Fitting a helical minibinder to a Streptomyces ANTAR domain protein

The chemical problem at this site is a surface that mixes greasy side chains with charged ones and with glycines, which leave the backbone exposed. A binder has to cover the hydrocarbon while giving the polar groups partners as good as the water it displaces. The target is an ANTAR domain-containing protein from an unclassified Streptomyces, and the binder has 86 residues. Every structure and outcome here comes from a prediction model, with no experiment to confirm it.

Target sequence: MPSEGAGQRGAGRRRAQVSVGTDDGSRQAAASRAAVERAANVIVGVGRCTAAEARDILRRISLATDIKPFHVAQLVVEWGRTGSLCADVRHELERQLLRHTGAHEAI

Starting binder sequence: SEEEEELERELARLLRAFFRLLGQLEKAKSEEEREKALEEFLRSLGLPEEERKKYMEELKKAKTFQEFVRVKRKIQRYIRRRRRRQ

Backbone model:
Amino acid sequence: MPSEGAGQRGAGRRRAQVSVGTDDGSRQAAASRAAVERAANVIVGVGRCTAAEARDILRRISLATDIKPFHVAQLVVEWGRTGSLCADVRHELERQLLRHTGAHEAI
Amino acid sequence: SEEEEELERELARLLRAFFRLLGQLEKAKSEEEREKALEEFLRSLGLPEEERKKYMEELKKAKTFQEFVRVKRKIQRYIRRRRRRQ
Repeated sequence: MPSEGAGQRGAGRRRAQVSVGTDDGSRQAAASRAAVERAANVIVGVGRCTAAEARDILRRISLATDIKPFHVAQLVVEWGRTGSLCADVRHELERQLLRHTGAHEAI
Repeated sequence: SEEEEELERELARLLRAFFRLLGQLEKAKSEEEREKALEEFLRSLGLPEEERKKYMEELKKAKTFQEFVRVKRKIQRYIRRRRRRQ
């Protein structure tokens, strides 16, 4: 188990990467990135956009709704499972998808 | 190019119609309202009659959000194939 122990303890030579990742703030940032990745996959499936575009869409929804990015991502992941999404976020998601799938701002 | 602009316009139409459908399904209180929403969705897309009938059958069977998304993606692929390789 030496390789697992060395990596998990974040001690030895890998500490710089693992230690940063294990702080509470770093753990929250990693959890947020993971949630954004899952939400991006839902958006890609619905909107046929790239993963990069989906991440940008999530950021823009957060800014437009004043909901934290992590929470927007959680709402989108839940939407992918249930089909339920509050109207404000759903409408903003539609608006953003239209901007990113090549549709002009003019409808 | 004009080809790409027309494809983008068609895909935008599909996306708007799909989001409208999702909202209508959330509000539907009867099978009649549900079927009306499905019919409106498909008629708004300018599809040939055969394709509309096929997708209607699939949408009537859909029970989960992911099943609706799957049908929407099938329509999207049809639109892309029709314009690129026909």

The binder uses its first and fourth helices. On the first, Leu15 lies against the target's Leu97 and Leu98, Phe19 sits among Trp79, Arg90, Leu93, Glu94 and Leu97, and Glu26 forms a salt bridge with Arg90. On the fourth, Phe65 and Val69 cover the target's Val46, while Gln66, Lys72 and Arg73 hydrogen bond to target backbone. Each round changes the binder and is compared with the baseline, the best design up to that point.

The first round tries Phe65Ile, and computed binding goes down. The phenylalanine spans the target's Val46, Trp79, Gly80 and Gly83, whereas isoleucine keeps the tryptophan and glycines but loses the valine. The shorter, branched side chain apparently cannot cover this patch as a flat ring does.

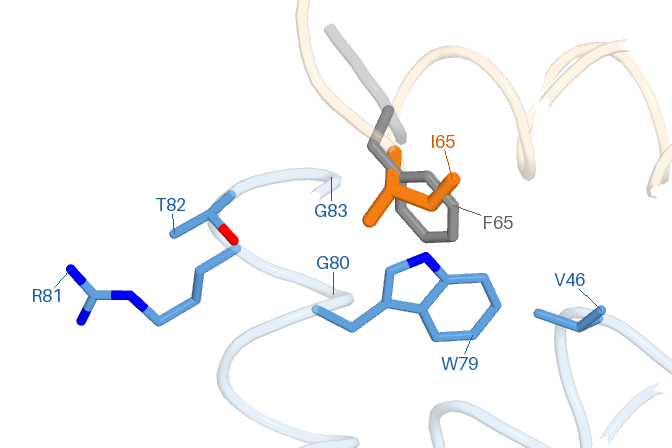
Phe65Ile near the target's Val46, Trp79, Gly80 and Gly83, with the old side chain in gray, the new one in orange and target residues in blue. Here and below, any dashes link polar atoms that lie close in one sampled model; some don't hold up in repeat predictions, and the text doesn't count them.

With Leu15Tyr, predicted binding is much weaker. Leucine rests on the target's Leu97 and Leu98, but the tyrosine variant cannot be placed reliably, so there are no new contacts to read. A rigid ring tipped with a hydroxyl may be a poor fit for this aliphatic spot.

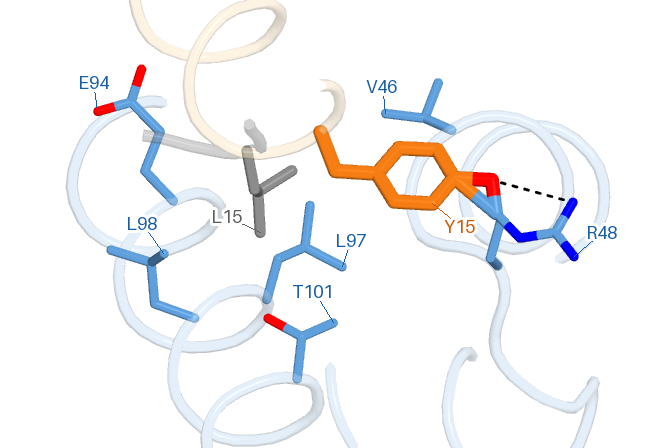
Leu15Tyr with the target's Leu97, Leu98 and Thr101.

Arg16Lys/Phe18Tyr gives far lower predicted affinity. In the baseline, Arg16 leans on the target's Leu98 and Phe18 grazes Val46. Both changes look conservative, keeping a positive charge and an aromatic ring, yet the model finds no dependable binding mode. The loss cannot be assigned to either one.

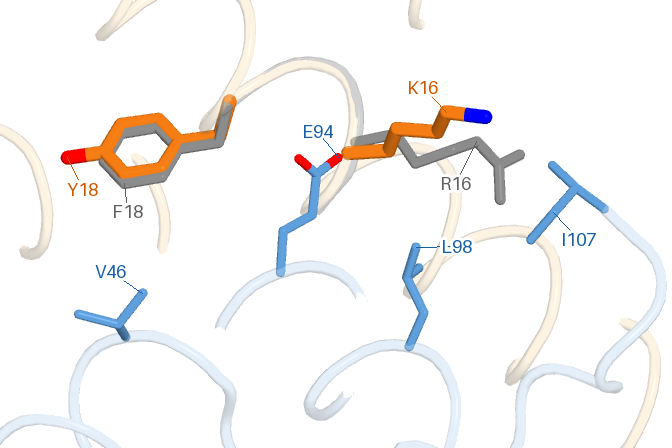
Arg16Lys/Phe18Tyr laid onto the earlier design's pose, with the target's Val46, Glu94 and Leu98.

Next comes Ala12Val, and computed binding drops sharply. The alanine only just reaches the target's Leu98, and with valine the docking becomes uncertain. Valine is bulkier close to the backbone and less comfortable in a helix, so a slight contact may mark a place with little room to spare.

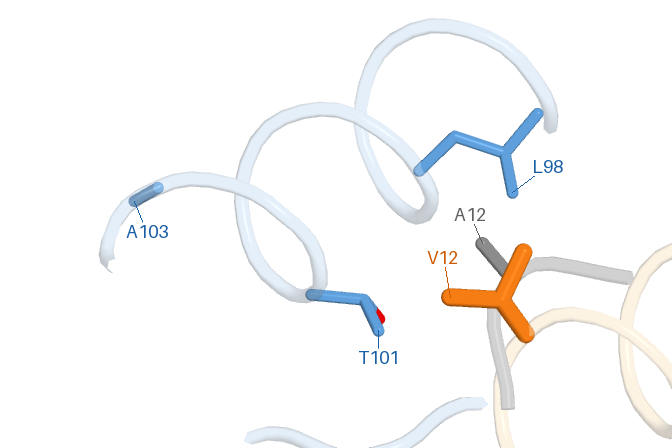
Ala12Val beside the target's Leu98, Thr101 and Ala103.

Phe18Val/Arg73Gln is far inferior by the score. It replaces the ring at the edge of the target's Val46 together with the arginine that lies against Gly45 and bonds to its backbone. No trustworthy complex emerges, and this round cannot separate the two changes.

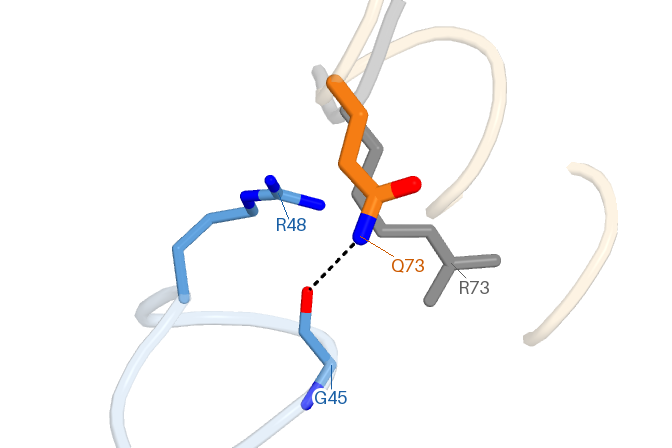
Arg73Gln with the target's Gly45 and Arg48.

Glu5Arg makes predicted binding stronger and becomes the baseline. Neither side chain holds a steady contact with the target, and the binder's Glu8 loses its seat against Gly102, so the contacts do not explain the gain. Reversing a charge in this acidic stretch of the binder could act at longer range, but that is conjecture.

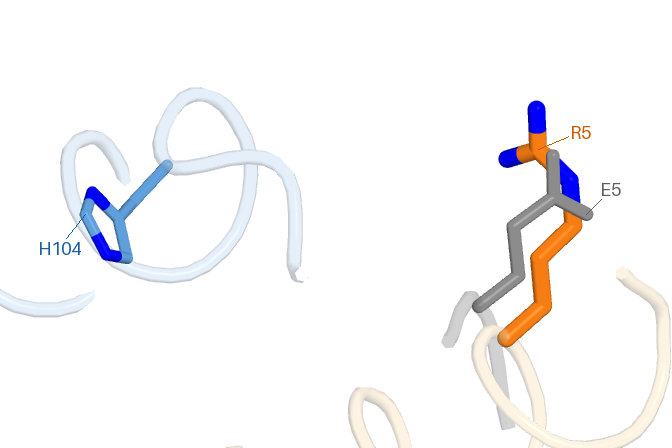
Glu5Arg and the target's His104.

On this new baseline, Leu15Ala sends computed binding steeply down. A methyl group offers the target's Leu97 and Leu98 much less surface than leucine does, and the variant has no well-defined placement. Since both a larger and a smaller residue fare badly, the position seems to need a particular fit.

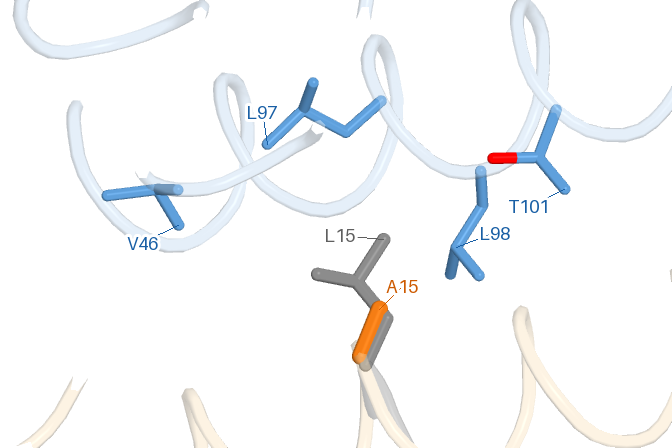
Leu15Ala laid onto the earlier design's pose, with the target's Leu97, Leu98 and Thr101.

Predicted affinity is lower for Gln76Ile. The glutamine skims the target's Arg48 and isoleucine sits more fully against it, but the binder's Phe19 loses a contact it makes with Val46 in this baseline. Hydrocarbon cannot hydrogen bond to an arginine, and the closer contact may not repay the shift elsewhere.

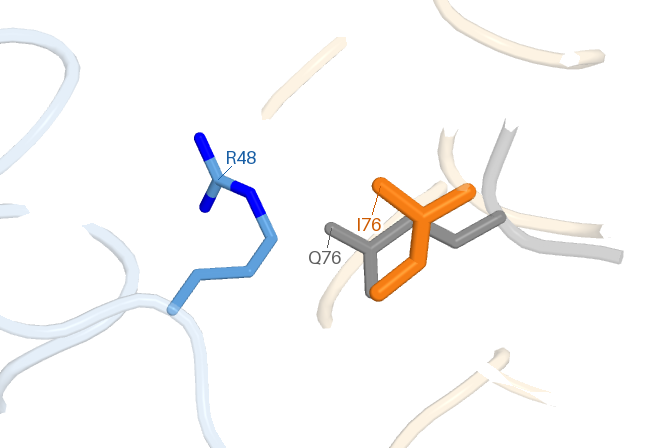
Gln76Ile next to the target's Arg48.

Arg73Pro leaves predicted binding much weaker. In the current baseline, Arg73 lies close to the target's Arg48, positive charge beside positive charge. Proline removes that pairing and touches Arg48, but the binder's Phe19 comes away from Trp79 and its Phe65 from Val46. Proline lacks the amide hydrogen a helix needs, so it probably distorts the fourth helix and unsettles both rings.

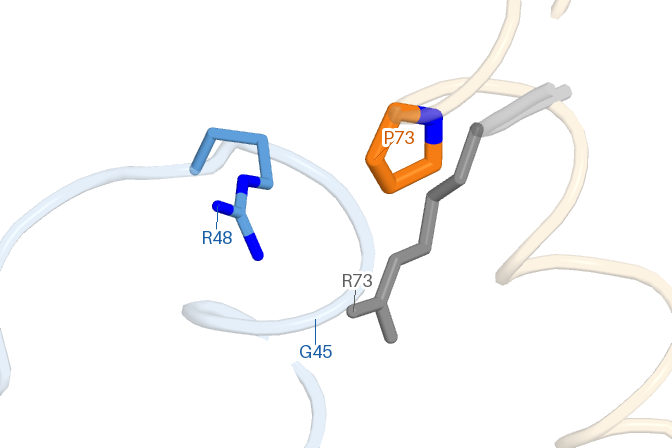
Arg73Pro with the target's Gly45 and Arg48.

For Glu26Ala/Gln66Tyr, computed binding falls a long way. The baseline's Glu26 hydrogen bonds to the backbone of the target's Leu85, and Gln66 to that of Gly80. Alanine merely brushes Gly83 and tyrosine finds no lasting partner, though the binder's Phe65 picks up the target's Val42. The lost backbone bonds are the likely cost, in unknown proportions.

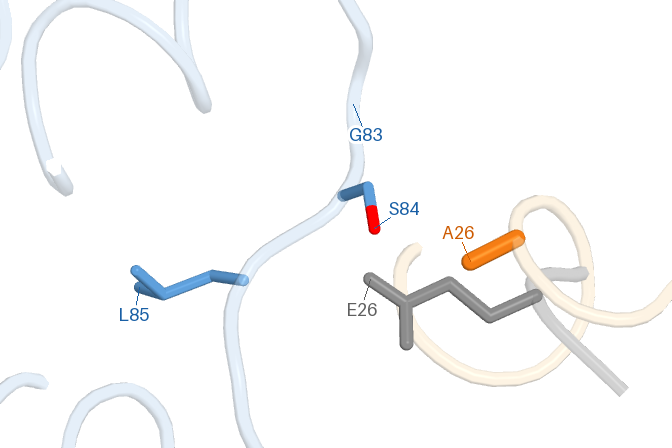
Glu26Ala beside the target's Gly83, Ser84 and Leu85.

Leu15Ile/Glu26Tyr also has much lower predicted affinity, and its position on the target is unresolved. Isoleucine moves the branch point of the side chain facing the target's Leu97 and Leu98, while tyrosine removes the carboxylate that bonds to the Leu85 backbone. Either could be responsible, so this does not show that isoleucine alone is harmful.

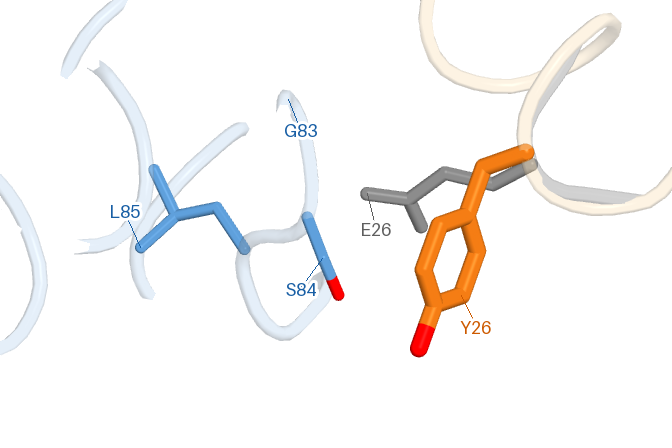
Glu26Tyr laid onto the earlier design's pose, with the target's Gly83, Ser84 and Leu85.

Glu8Tyr leaves computed binding essentially unchanged, and the baseline stays. The glutamate has glancing contacts with the target's Thr101 and Ala106, while the tyrosine settles against His104. This rim near the target's C-terminus appears to accept a ring without rewarding it.

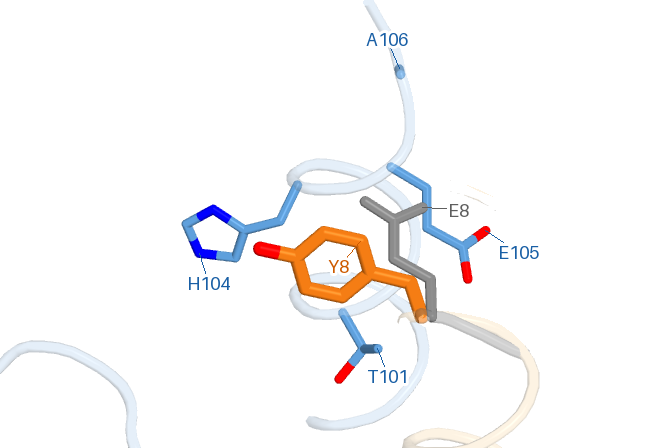
Glu8Tyr among the target's Thr101, His104, Glu105 and Ala106.

With Leu15Arg, the design is greatly inferior by the score. The model cannot settle on a complex once the leucine facing the target's Leu97 and Leu98 is replaced. Arginine would bring a charge into a greasy contact, with the target's own Arg48 nearby, which plausibly adds to a mismatch of shape.

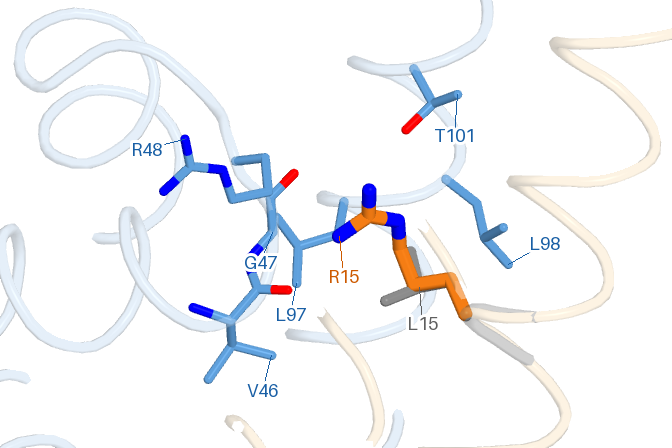
Leu15Arg laid onto the earlier design's pose, with the target's Arg48, Leu97 and Leu98.

Predicted binding is far weaker for Leu15Ser/Val69Asp. These changes put a small polar group opposite the target's Leu97 and Leu98 and a carboxylate opposite Val46, and no reliable docking remains. Each helix gives up a hydrophobic contact, though the share owed to Asp69 is unknown.

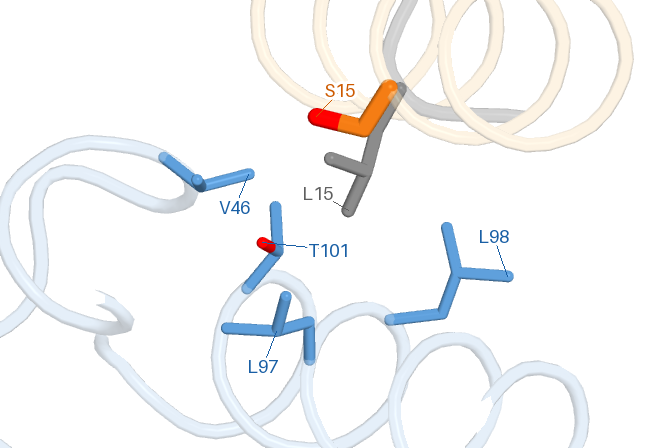
Leu15Ser laid onto the earlier design's pose, with the target's Val46, Leu97 and Leu98.

Glu8Arg/Arg73Gln raises predicted affinity, and both changes are carried forward. Arg8 trades light contacts with the target's Thr101 and Ala106 for equally light ones with Gly102 and Ala103. Gln73 removes a positive charge beside Arg48, rests against that residue and hydrogen bonds to the backbone of Gly45. A neutral amide suits this spot, but neither change is tested alone, so the credit belongs to the pair. The result also suggests that Phe18Val is the trouble in the earlier pairing with Arg73Gln, although the backgrounds differ.

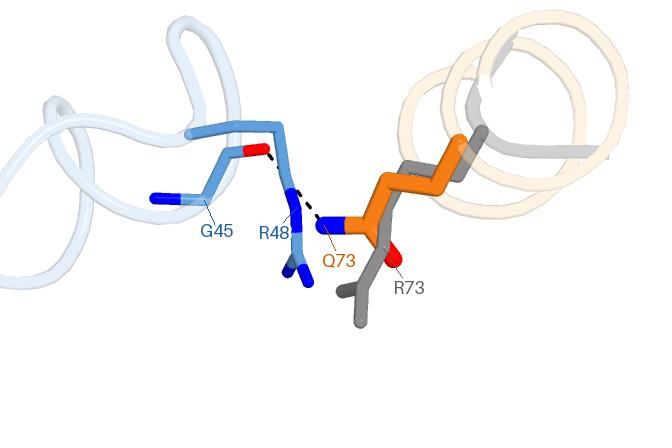
Arg73Gln beside the target's Gly45 and Arg48.

With Leu22Asn, computed binding goes up, and the change joins the baseline. Leucine simply lies against the target's Trp79. Asparagine keeps that contact and adds hydrogen bonds to Trp79, Arg90 and the backbone of Gly83, while the binder's Phe19 loses touch with Val46. A small amide can both donate and accept hydrogen bonds, so it probably satisfies polar groups that leucine leaves without a binder partner.

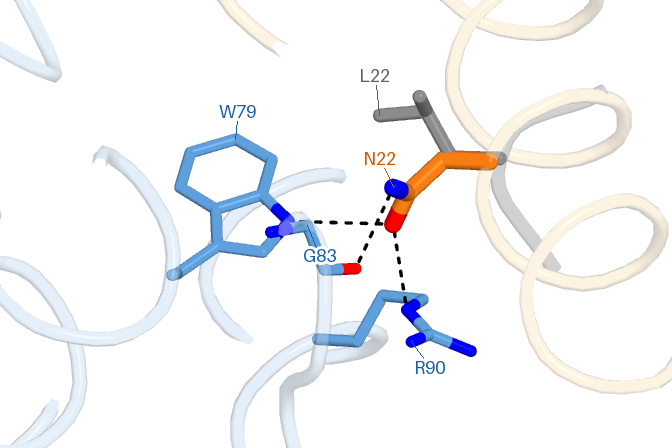
Leu22Asn with the target's Trp79, Gly83 and Arg90.

The best design overall carries Glu5Arg/Glu8Arg/Leu22Asn/Arg73Gln. Its predicted binding is far stronger than that of the starting design, and its interface is modelled with confidence.

Final binder sequence: SEEERELRRELARLLRAFFRLNGQLEKAKSEEEREKALEEFLRSLGLPEEERKKYMEELKKAKTFQEFVRVKQKIQRYIRRRRRRQ

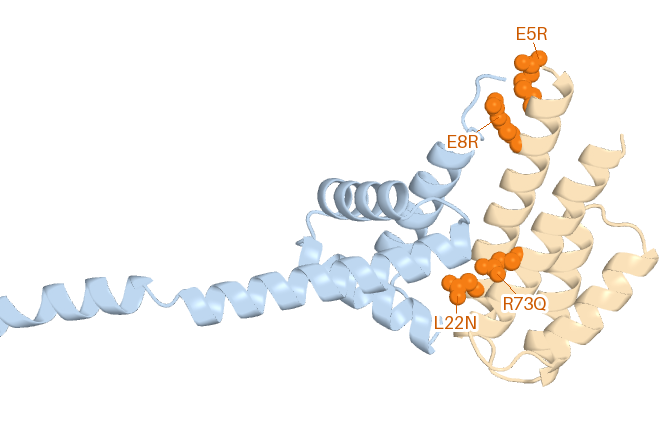
The whole final complex, with the target in pale blue, the binder in pale orange and the side chains that differ from the start as orange spheres.

The predictions favor a binder with closely fitted hydrophobic side chains. Leucine suits position 15, against the target's Leu97 and Leu98, and every variant that replaces it fares much worse. Phenylalanine at 65 covers Val46, Trp79 and the nearby glycines, and is preferred to isoleucine. Phe19, never varied here, occupies the patch around Trp79, Leu93 and Leu97. Phe18 and Val69 meet Val46 and Arg16 meets Leu98, though these three are changed only in pairs.

Around that core, the predictions favor side chains that hydrogen bond, especially to exposed backbone. Asparagine at 22 engages the target's Trp79, Arg90 and Gly83, and glutamate at 26 reaches Ser84, Leu85 and Arg90. Gln66, Lys72 and Gln73 bond to the backbone of Gly80, Val46 and Gly45, respectively. Neutral, polar glutamines at 73 and 76 sit beside Arg48, where the binder's Arg77 still leaves a like charge untested. Arginine is favored at 5 and accepted at 8, for reasons the contacts leave open. The modelled results argue against extra bulk at 12, a different size or a charge at 15, proline at 73, isoleucine at 76, and giving up the backbone bonds from 26 and 66 together.